# Side-chain substitutions in a minibinder against an alpha/beta hydrolase-like protein

The target is the KANL3/Tex30 alpha/beta hydrolase-like domain-containing protein from Alphaproteobacteria.

Target sequence: MTELLWTRPEGDTPTVATLLLAHGAGAAMDSGFMNRFAGHAAAAGLAIARFEFAYMAARRAGGPKRPPPKADQLIGEYQTALQDVLKSVEGPVLVGGKSMGGRVAAMLTGGSSLPKRVSGVVCLGYPFHPQGKPDDWRMAPLEGARRPVLIAQGDRDGFGNATELAEVTLPAHVELVWLEDGNHDLAPRGASPATWDGNLALAAKAAADFARRLAAA

Starting binder sequence: MSEDEVELLDVIKLSSGAKYLLVRYRGELFAVSLDEVKPYEDPLKAIKEWIWEGLHEGYATAEPVDDPELKEKVKEYEKKYGKKIKVEG

Modelled complex:
């Protein structure tokens, strides 16, 4: 059984869908980024289920800090968490994550046996390319995804910024929303009129609106 | 002290008033814009998380900075520490 951290819409707010949300390579499922995004997404009508990949969860028991394992293992762990979510909720399920977690989610949806209830992918800060390899673009997970993909991206994100993406043709099933002055955490600089919480709220609203469009189709 | 802690080595101050934190983590050096880390409750923790993200996905949280004064001061620190410095924001 996967340990899941739930954040659900409150009161009379209808739940449109459940988003299974994976963390990035460098921070746990309950980082400030993840907590704030989950809160805003729930306020907008998304139930958020968070899990930790084993390498990250091990740190909580006092284990050493290990790098993430290879993509195949991460996909397998994500699939296990997804099966648990599918058993525990009704209605549409989205997969997604921050950075690495979003890339793994996109890769997962390229598989041939994906249930139709899994209706879309949400990537928060997609890592299009490493900084030291600006010609090494990770388009294959996006191209191979068999579900619509929403990317919420900081316009200054060092893994793929707005200037660079202006020269890129994304697959037709991929849509992208830019967050003002946002870095890889969607965080603007201190001098910016944009705020981190504001950018996360906009990303969360975009994710909820995306889920609504998919449910109406 | 600890290999898993980010060590603040110095603050790089530019004539414009801009400031960069010079930090060391696990033997690597980074110069990070103070303006970039101000939104975070714990800037050194944020930097550590960025470094781990970069080890997996490639290093970067924001666009590289193109500031001649910063580049000159970074070169001085690179000579002092005998290591390249990765510049953020």
């Amino acid at each position: 059984m996967t340990e899941l951290l739930w954040t659900r819409p409150e009161g009379d707010t209808p739940t449109v869908a459940t988003l299974l949300l994976a963390h990035g390579a460098g921070a746990a499922m309950d980082s400030g980024f993840m907590n704030r995004f989950a809160g805003h997404a729930a306020a907008a009508g998304l139930a958020i289920a968070r899990f930790e990949f084993a390498y990250m969860a091990a740190r909580r028991a006092g284990g050493p800090k290990r790098p993430p394992p290879k993509a195949d293992q991460l996909i397998g762990e994500y699939q296990t968490a997804l099966q648990d979510v599918l058993k525990s909720v009704e209605g549409p399920v989205l997969v997604g994550g921050k950075s690495m977690g979003g890339r793994v989610a996109a890769m997962l949806t390229g598989g041939s046996s994906l249930p139709k209830r899994v209706s879309g992918v949400v990537c928060l800060g997609y890592p299009f390319h490493p900084q030291g390899k600006p010609d090494d673009w990770r388009m294959a997970p996006l191209e191979g995804a068999r579900r619509p993909v929403l990317i919420a991206q900081g316009d200054r994100d060092g893994f793929g910024n707005a200037t660079e993406l202006a020269e890129v043709t994304l697959p037709a099933h991929v849509e992208l929303v830019w967050l003002e002055d946002g870095n890889h955490d969607l965080a603007p600089r201190g001098a910016s009129p944009a705020t981190w919480d504001g950018n996360l709220a906009l990303a969360a609203k975009a994710a909820a609106d995306f889920a609504r469009r998919l449910a109406a189709a | 002290m600890s290999e898993d802690e980010v060590e603040l080595l110095d603050v790089i101050k530019l004539s414009s008033g801009a400031k960069y934190l010079l930090v060391r983590y696990r033997g690597e050096l980074f110069a990070v814009s103070l303006d970039e880390v101000k939104p975070y409750e714990d800037p050194l923790k944020a930097i550590k998380e960025w470094i781990w993200e970069g080890l997996h996905e490639g290093y970067a949280t924001a666009e590289p900075v193109d500031d001649p004064e910063l580049k000159e001061k970074v070169k001085e620190y690179e000579k002092k520490y005998g290591k390249k410095i990765k510049v953020e924001g």

All structures and all effects of sequence changes are computed predictions, not measurements.

## 1. E57D/E63R

In the E57D/E63R variant, the predicted bond with the target is far weaker than in the starting design, which remains the working design. Binder E57, in helix 2, forms salt bridges with target R103 and R138 and rests against target M100, P127 and F159. Binder E63, in a loop, only grazes target R156 and N161.

The variant cannot be placed reliably, so its contacts are unknown. Aspartate keeps the charge of glutamate but is a methylene shorter, and lost reach at position 57 is a plausible cause, although E63R may contribute.

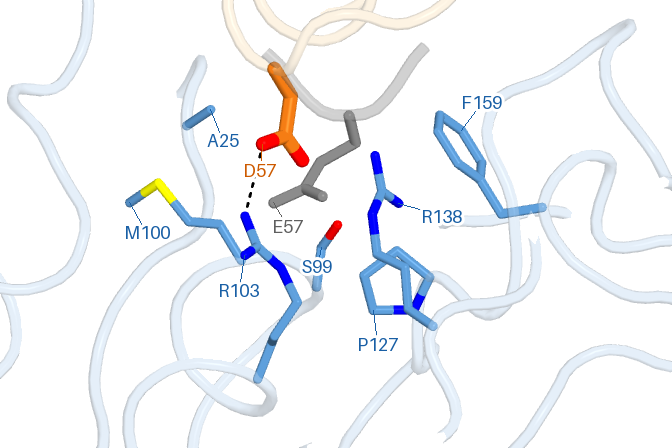
The E57D site, with the old side chain in gray, the new one in orange, and target residues including M100, R103, R138 and F159 in blue. Here and below, any dashes link polar atoms that lie close in one sampled model; the text goes by what most predictions agree on, which may be fewer bonds.

## 2. P39M/G54W

With P39M/G54W, the binder is predicted to underperform the working design, and neither substitution is kept. Binder P39 lies in the loop after helix 1, against target R189 and G190, while binder G54 in helix 2 has no stable contact with the target.

No dependable bound arrangement emerges for the variant. Removing proline may loosen the loop, and tryptophan may crowd a site that held only glycine, but the two effects cannot be separated.

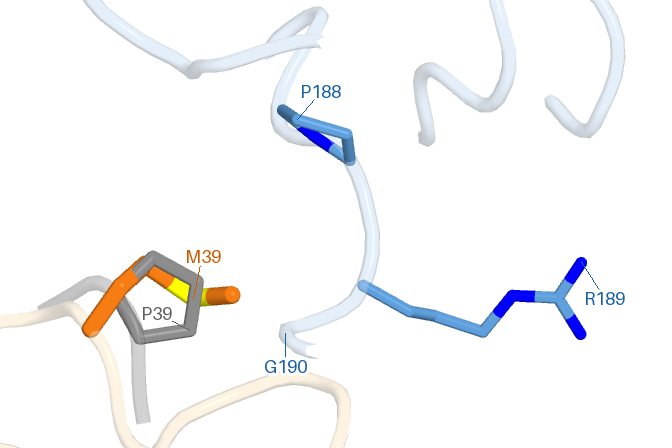
The P39M site with target P188, R189 and G190.

## 3. Y40F/A62V

For the Y40F/A62V variant, the computed strength of binding shrinks sharply, and the working design stands. Binder loop residue Y40 hydrogen-bonds to target D185 and lies against that residue, A187 and W196. Binder A62, also in a loop, only brushes target R156, G158 and N183.

Phenylalanine retains the ring but lacks the hydroxyl that can donate a hydrogen bond to a carboxylate. That loss could explain the result, though the variant's position on the target is uncertain and the bulkier valine may also matter.

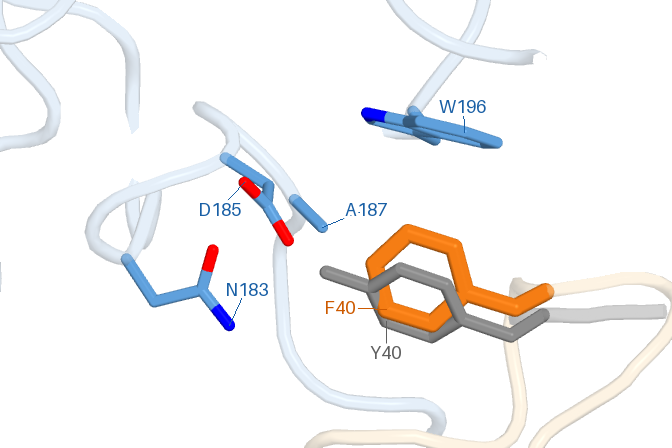
The Y40F site with target N183, D185, A187 and W196.

## 4. E53H/H56I

In the E53H/H56I variant, the modelled association is much weaker than in the working design, so the pair is dropped. Both positions lie in binder helix 2. E53 hydrogen-bonds to target S99 and the backbone of target A25 and G26, and touches target H184. Binder H56 fits against target A25, P68 and M100 and hydrogen-bonds to target R103.

Histidine is a poor mimic of a carboxylate that accepts several hydrogen bonds, and the isoleucine side chain can form none. Either change could be responsible, and the predicted complex is too uncertain to distinguish them.

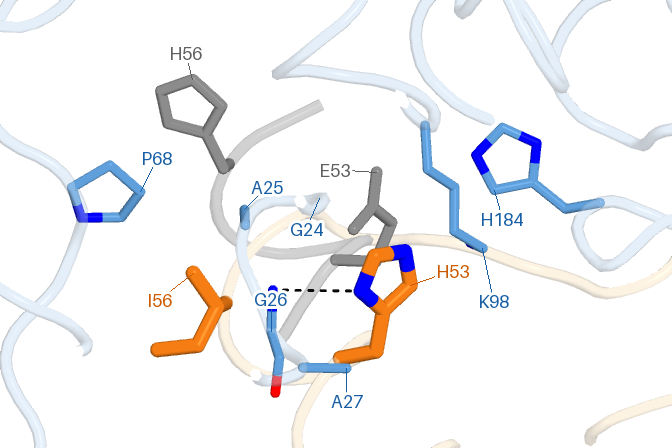
The E53H/H56I sites with target residues including A25, G26, P68, K98 and H184.

## 5. K48E/E88I

With K48E/E88I, the binder is predicted to outperform the working design by a wide margin, and both substitutions are carried forward. Binder K48, in helix 2, holds a positive charge close to target K65. Glutamate turns this like-charge pairing into a salt bridge.

Binder position 88, in strand 4, makes no lasting target contact as either glutamate or isoleucine. Exchanging repulsion for attraction at position 48 is thus the more evident explanation, but neither substitution is tested alone.

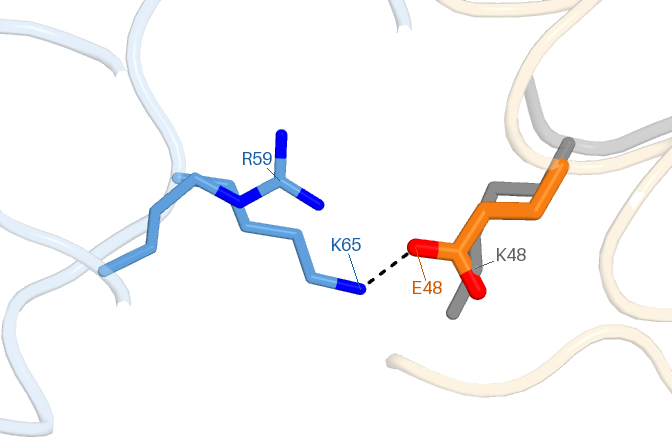
The K48E site with target R59 and K65.

## 6. E36L

For the E36L variant, the expected strength of binding falls steeply, and glutamate is retained. Binder E36, in helix 1, forms a salt bridge with target R156 and a hydrogen bond with target N183. Leucine still touches N183 but supplies neither polar interaction.

The neighbouring binder D35 also loses hydrogen bonds to the backbone of target G190 and A191. New contacts from binder R26 and W50 apparently fail to compensate, suggesting that a hydrocarbon side chain is poorly suited to this polar patch.

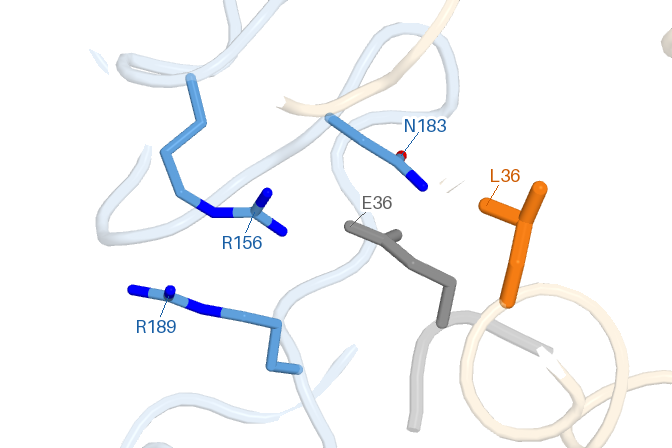
The E36L site with target R156, N183 and R189.

## 7. W50K

In the W50K variant, the predicted bond with the target is far stronger than in the working design, and the substitution is adopted. Binder W50, in helix 2, hydrogen-bonds to target D185. Lysine forms a salt bridge with the same aspartate, an attraction that appears to outweigh its proximity to the positive target K98.

The binder also shifts on the target. Its D35 gives up hydrogen bonds to target G190 and A191 and bonds through its backbone to target N183. Binder P39 meets target W196, and binder R26 hydrogen-bonds to the backbone of target K65. The benefit may come from this repositioning as well as from the new charge pair.

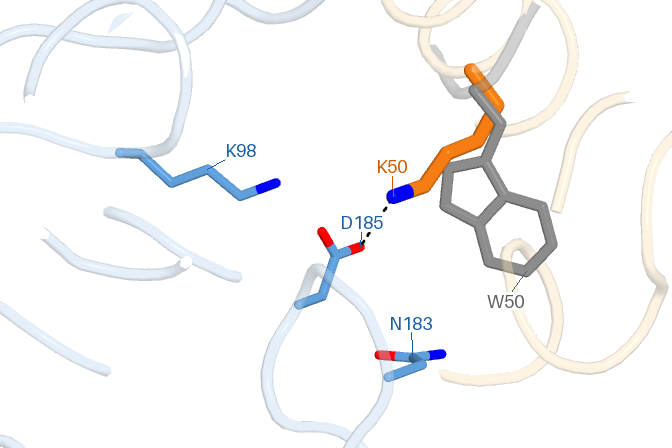
The W50K site with target K98, N183 and D185.

## 8. R26E

With R26E, the binder is computed to fall far short of the working design, and arginine stays. Binder R26 reaches from a loop to hydrogen-bond with the backbone of target K65, whereas glutamate finds no consistent partner. The shorter, acidic side chain cannot donate to a backbone carbonyl, which probably contributes to the loss.

Contacts also change elsewhere: binder P39 leaves target W196, while binder E36 regains its links to target R156 and N183.

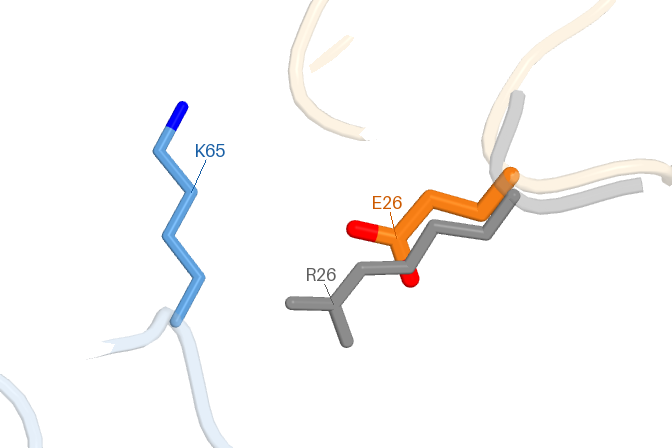
The R26E site with target K65.

## 9. R26E/E57D

For the R26E/E57D variant, the predicted strength of binding shrinks greatly, and the working design is unchanged. Binder position 26 again loses its bond to the target K65 backbone. Binder D57 holds no stable contact, forfeiting the salt bridges to target R103 and R138, the hydrogen bond to the target M100 backbone and the surrounding packing.

Because R26E is already very unfavorable alone, this trial cannot establish how much the shorter acid adds to the damage.

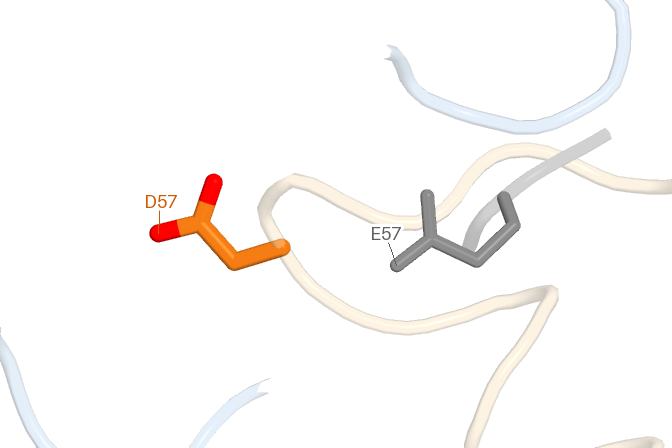
The E57D site, with the old binder overlaid on the new pose and no target residue near enough to draw.

## 10. Y59H

In the Y59H variant, the modelled bond with the target is much weaker than in the working design, so tyrosine is kept. Binder Y59, in the loop after helix 2, only skims target Q131 and G132, and histidine remains in marginal contact with Q131.

These local contacts do not explain so large an effect. The hydrogen bonds from binder R26 to target K65 and from binder D35 to target N183 disappear, so the larger ring may help position the binder indirectly.

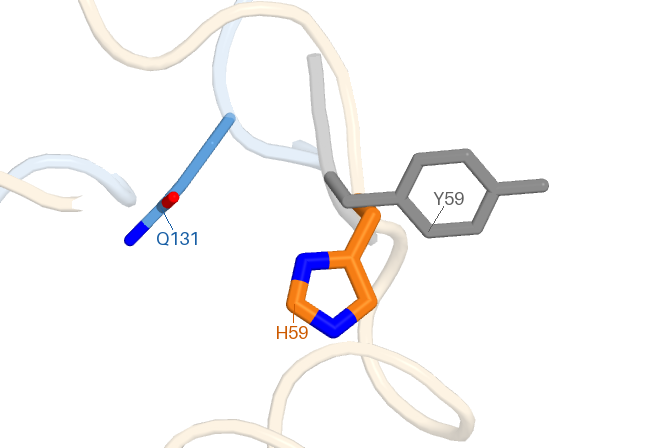
The Y59H site with target Q131.

## 11. V87T

With V87T, the binder is expected to underperform the working design severely, and the substitution is discarded. Binder V87, in strand 4, has only a glancing contact with target Q131, and threonine has no persistent one.

Direct contacts again explain little. Threonine resembles valine in shape but replaces a methyl with a hydroxyl, which might disturb the binder's own packing. The loss of contact between binder P64 and target G132 is compatible with such an indirect effect.

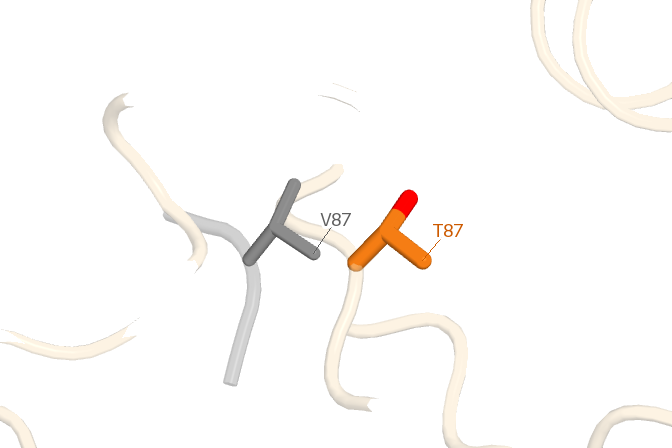
The V87T site, with no target residue close enough to be shown.

## 12. H56E

For the H56E variant, the computed strength of binding declines, and histidine remains. Glutamate at this helix 2 position preserves the contacts with target A25, P68 and M100 and adds a salt bridge to target R103.

Elsewhere, however, binder P39 and E48 lose their packing against target W196 and K65, respectively. These losses, or the cost of placing a charge against a largely nonpolar patch and beside binder E57, may exceed the gain. An added salt bridge does not by itself guarantee a better design.

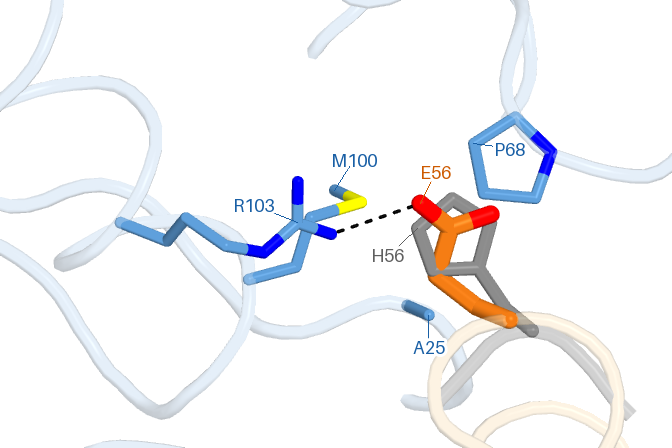
The H56E site with target A25, P68, M100 and R103.

## 13. E57D

In the E57D variant, the predicted association is far weaker than in the working design, which keeps its glutamate. Binder D57 still pairs with target R103 and R138 and touches target F159. It loses the packing against target M100 and P127, the hydrogen bond to the M100 backbone, and its own backbone bond to R138.

With the substitution isolated, charge alone proves insufficient in the prediction. The extra methylene of glutamate probably lets it engage the arginines while also fitting the adjacent surface.

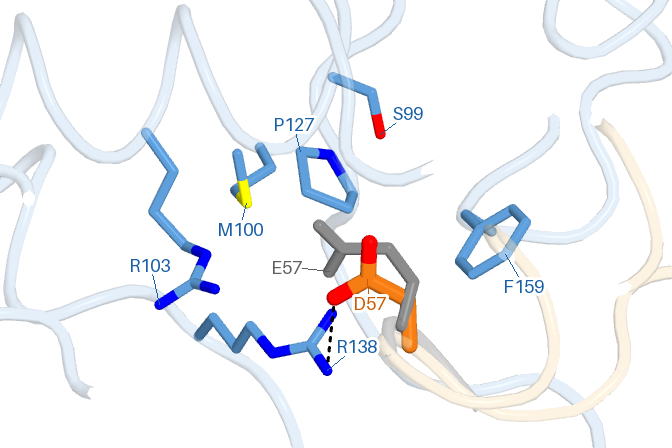
The E57D site with target S99, M100, R103, P127, R138 and F159.

## 14. A60H

With A60H, the binder is predicted to perform far below the working design, and alanine is retained. Binder loop residue A60 lightly touches target Q131 and G132, while histidine makes no sustained contact.

Target Q131 gains a hydrogen bond with the backbone of binder G58 and loses one with that of binder G89. The larger side chain may force the loop to rearrange, although the contacts leave the cause unresolved.

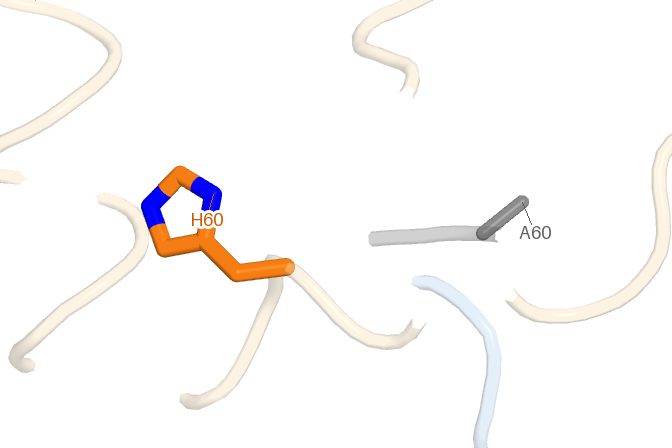
The A60H site, with the old binder superposed on the new pose and no target residue within drawing range.

## 15. P64Q

For the P64Q variant, the predicted strength of binding grows, and the substitution joins the working design. Proline and glutamine at this binder loop position both lie against target G132. The new interaction is elsewhere, a hydrogen bond from the backbone of binder G58 to target Q131.

Releasing the backbone constraint of proline may let the binder loop settle more closely against the target.

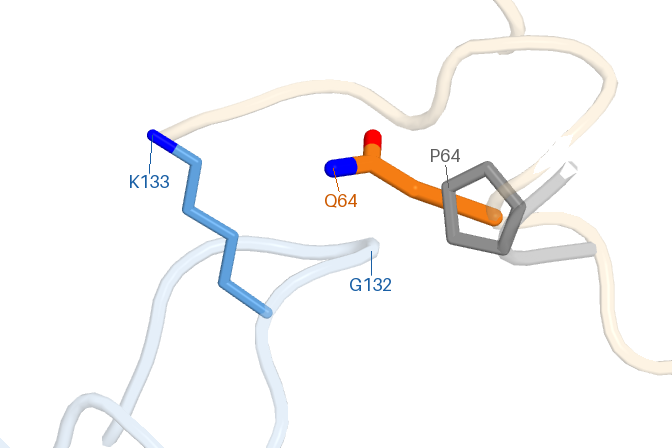
The P64Q site with target G132 and K133.

## The final design and what the target favors

The best design of the series is K48E/W50K/P64Q/E88I. It ranks far above the starting design, and its interface is predicted with confidence.

Final binder sequence: MSEDEVELLDVIKLSSGAKYLLVRYRGELFAVSLDEVKPYEDPLKAIEEKIWEGLHEGYATAEQVDDPELKEKVKEYEKKYGKKIKVIG

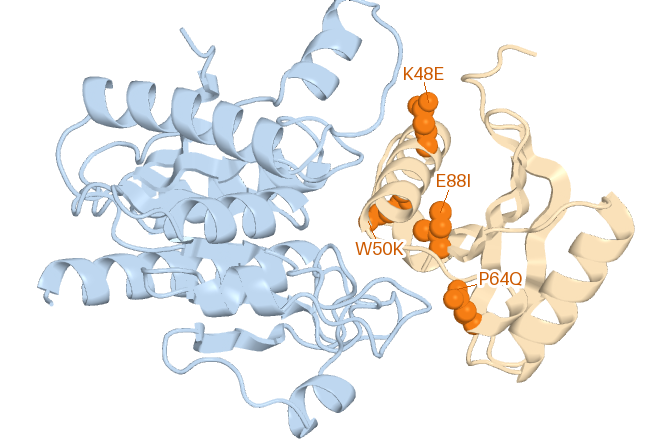
The final complex, with the target in pale blue, the binder in pale orange and the side chains that differ from the start as orange spheres.

The predictions favor an interface centred on binder helix 2, with charges matched to their local partners. Position 50 favors lysine facing target D185, and position 57 needs the full length of glutamate to combine salt bridges to target R103 and R138 with packing against target M100 and P127. An acid at binder position 48 complements target K65, although its benefit is seen only together with E88I. Histidine is preferred to glutamate at binder position 56. Binder E53, which finally pairs with target K98, is best retained on the limited evidence of a double substitution. Binder E49 and W52 add packing but are untested.

Around this helix, the predictions favor arginine at binder position 26, bonding to the target K65 backbone, and glutamine over proline at position 64. Binder P39 and Y40 lie against target W196, with the tyrosine also hydrogen-bonding to target D185, though neither is varied alone. Glutamate is preferred to leucine at binder position 36, a comparison made before the binder shifts and leaves E36 near the like-charged target D185.

The changes to avoid are shortening binder E57, placing an acid at position 26 or 56, and treating lightly contacting residues as free to vary. Binder Y59, A60 and V87 scarcely meet the target, yet the replacement tried at each greatly weakens predicted binding.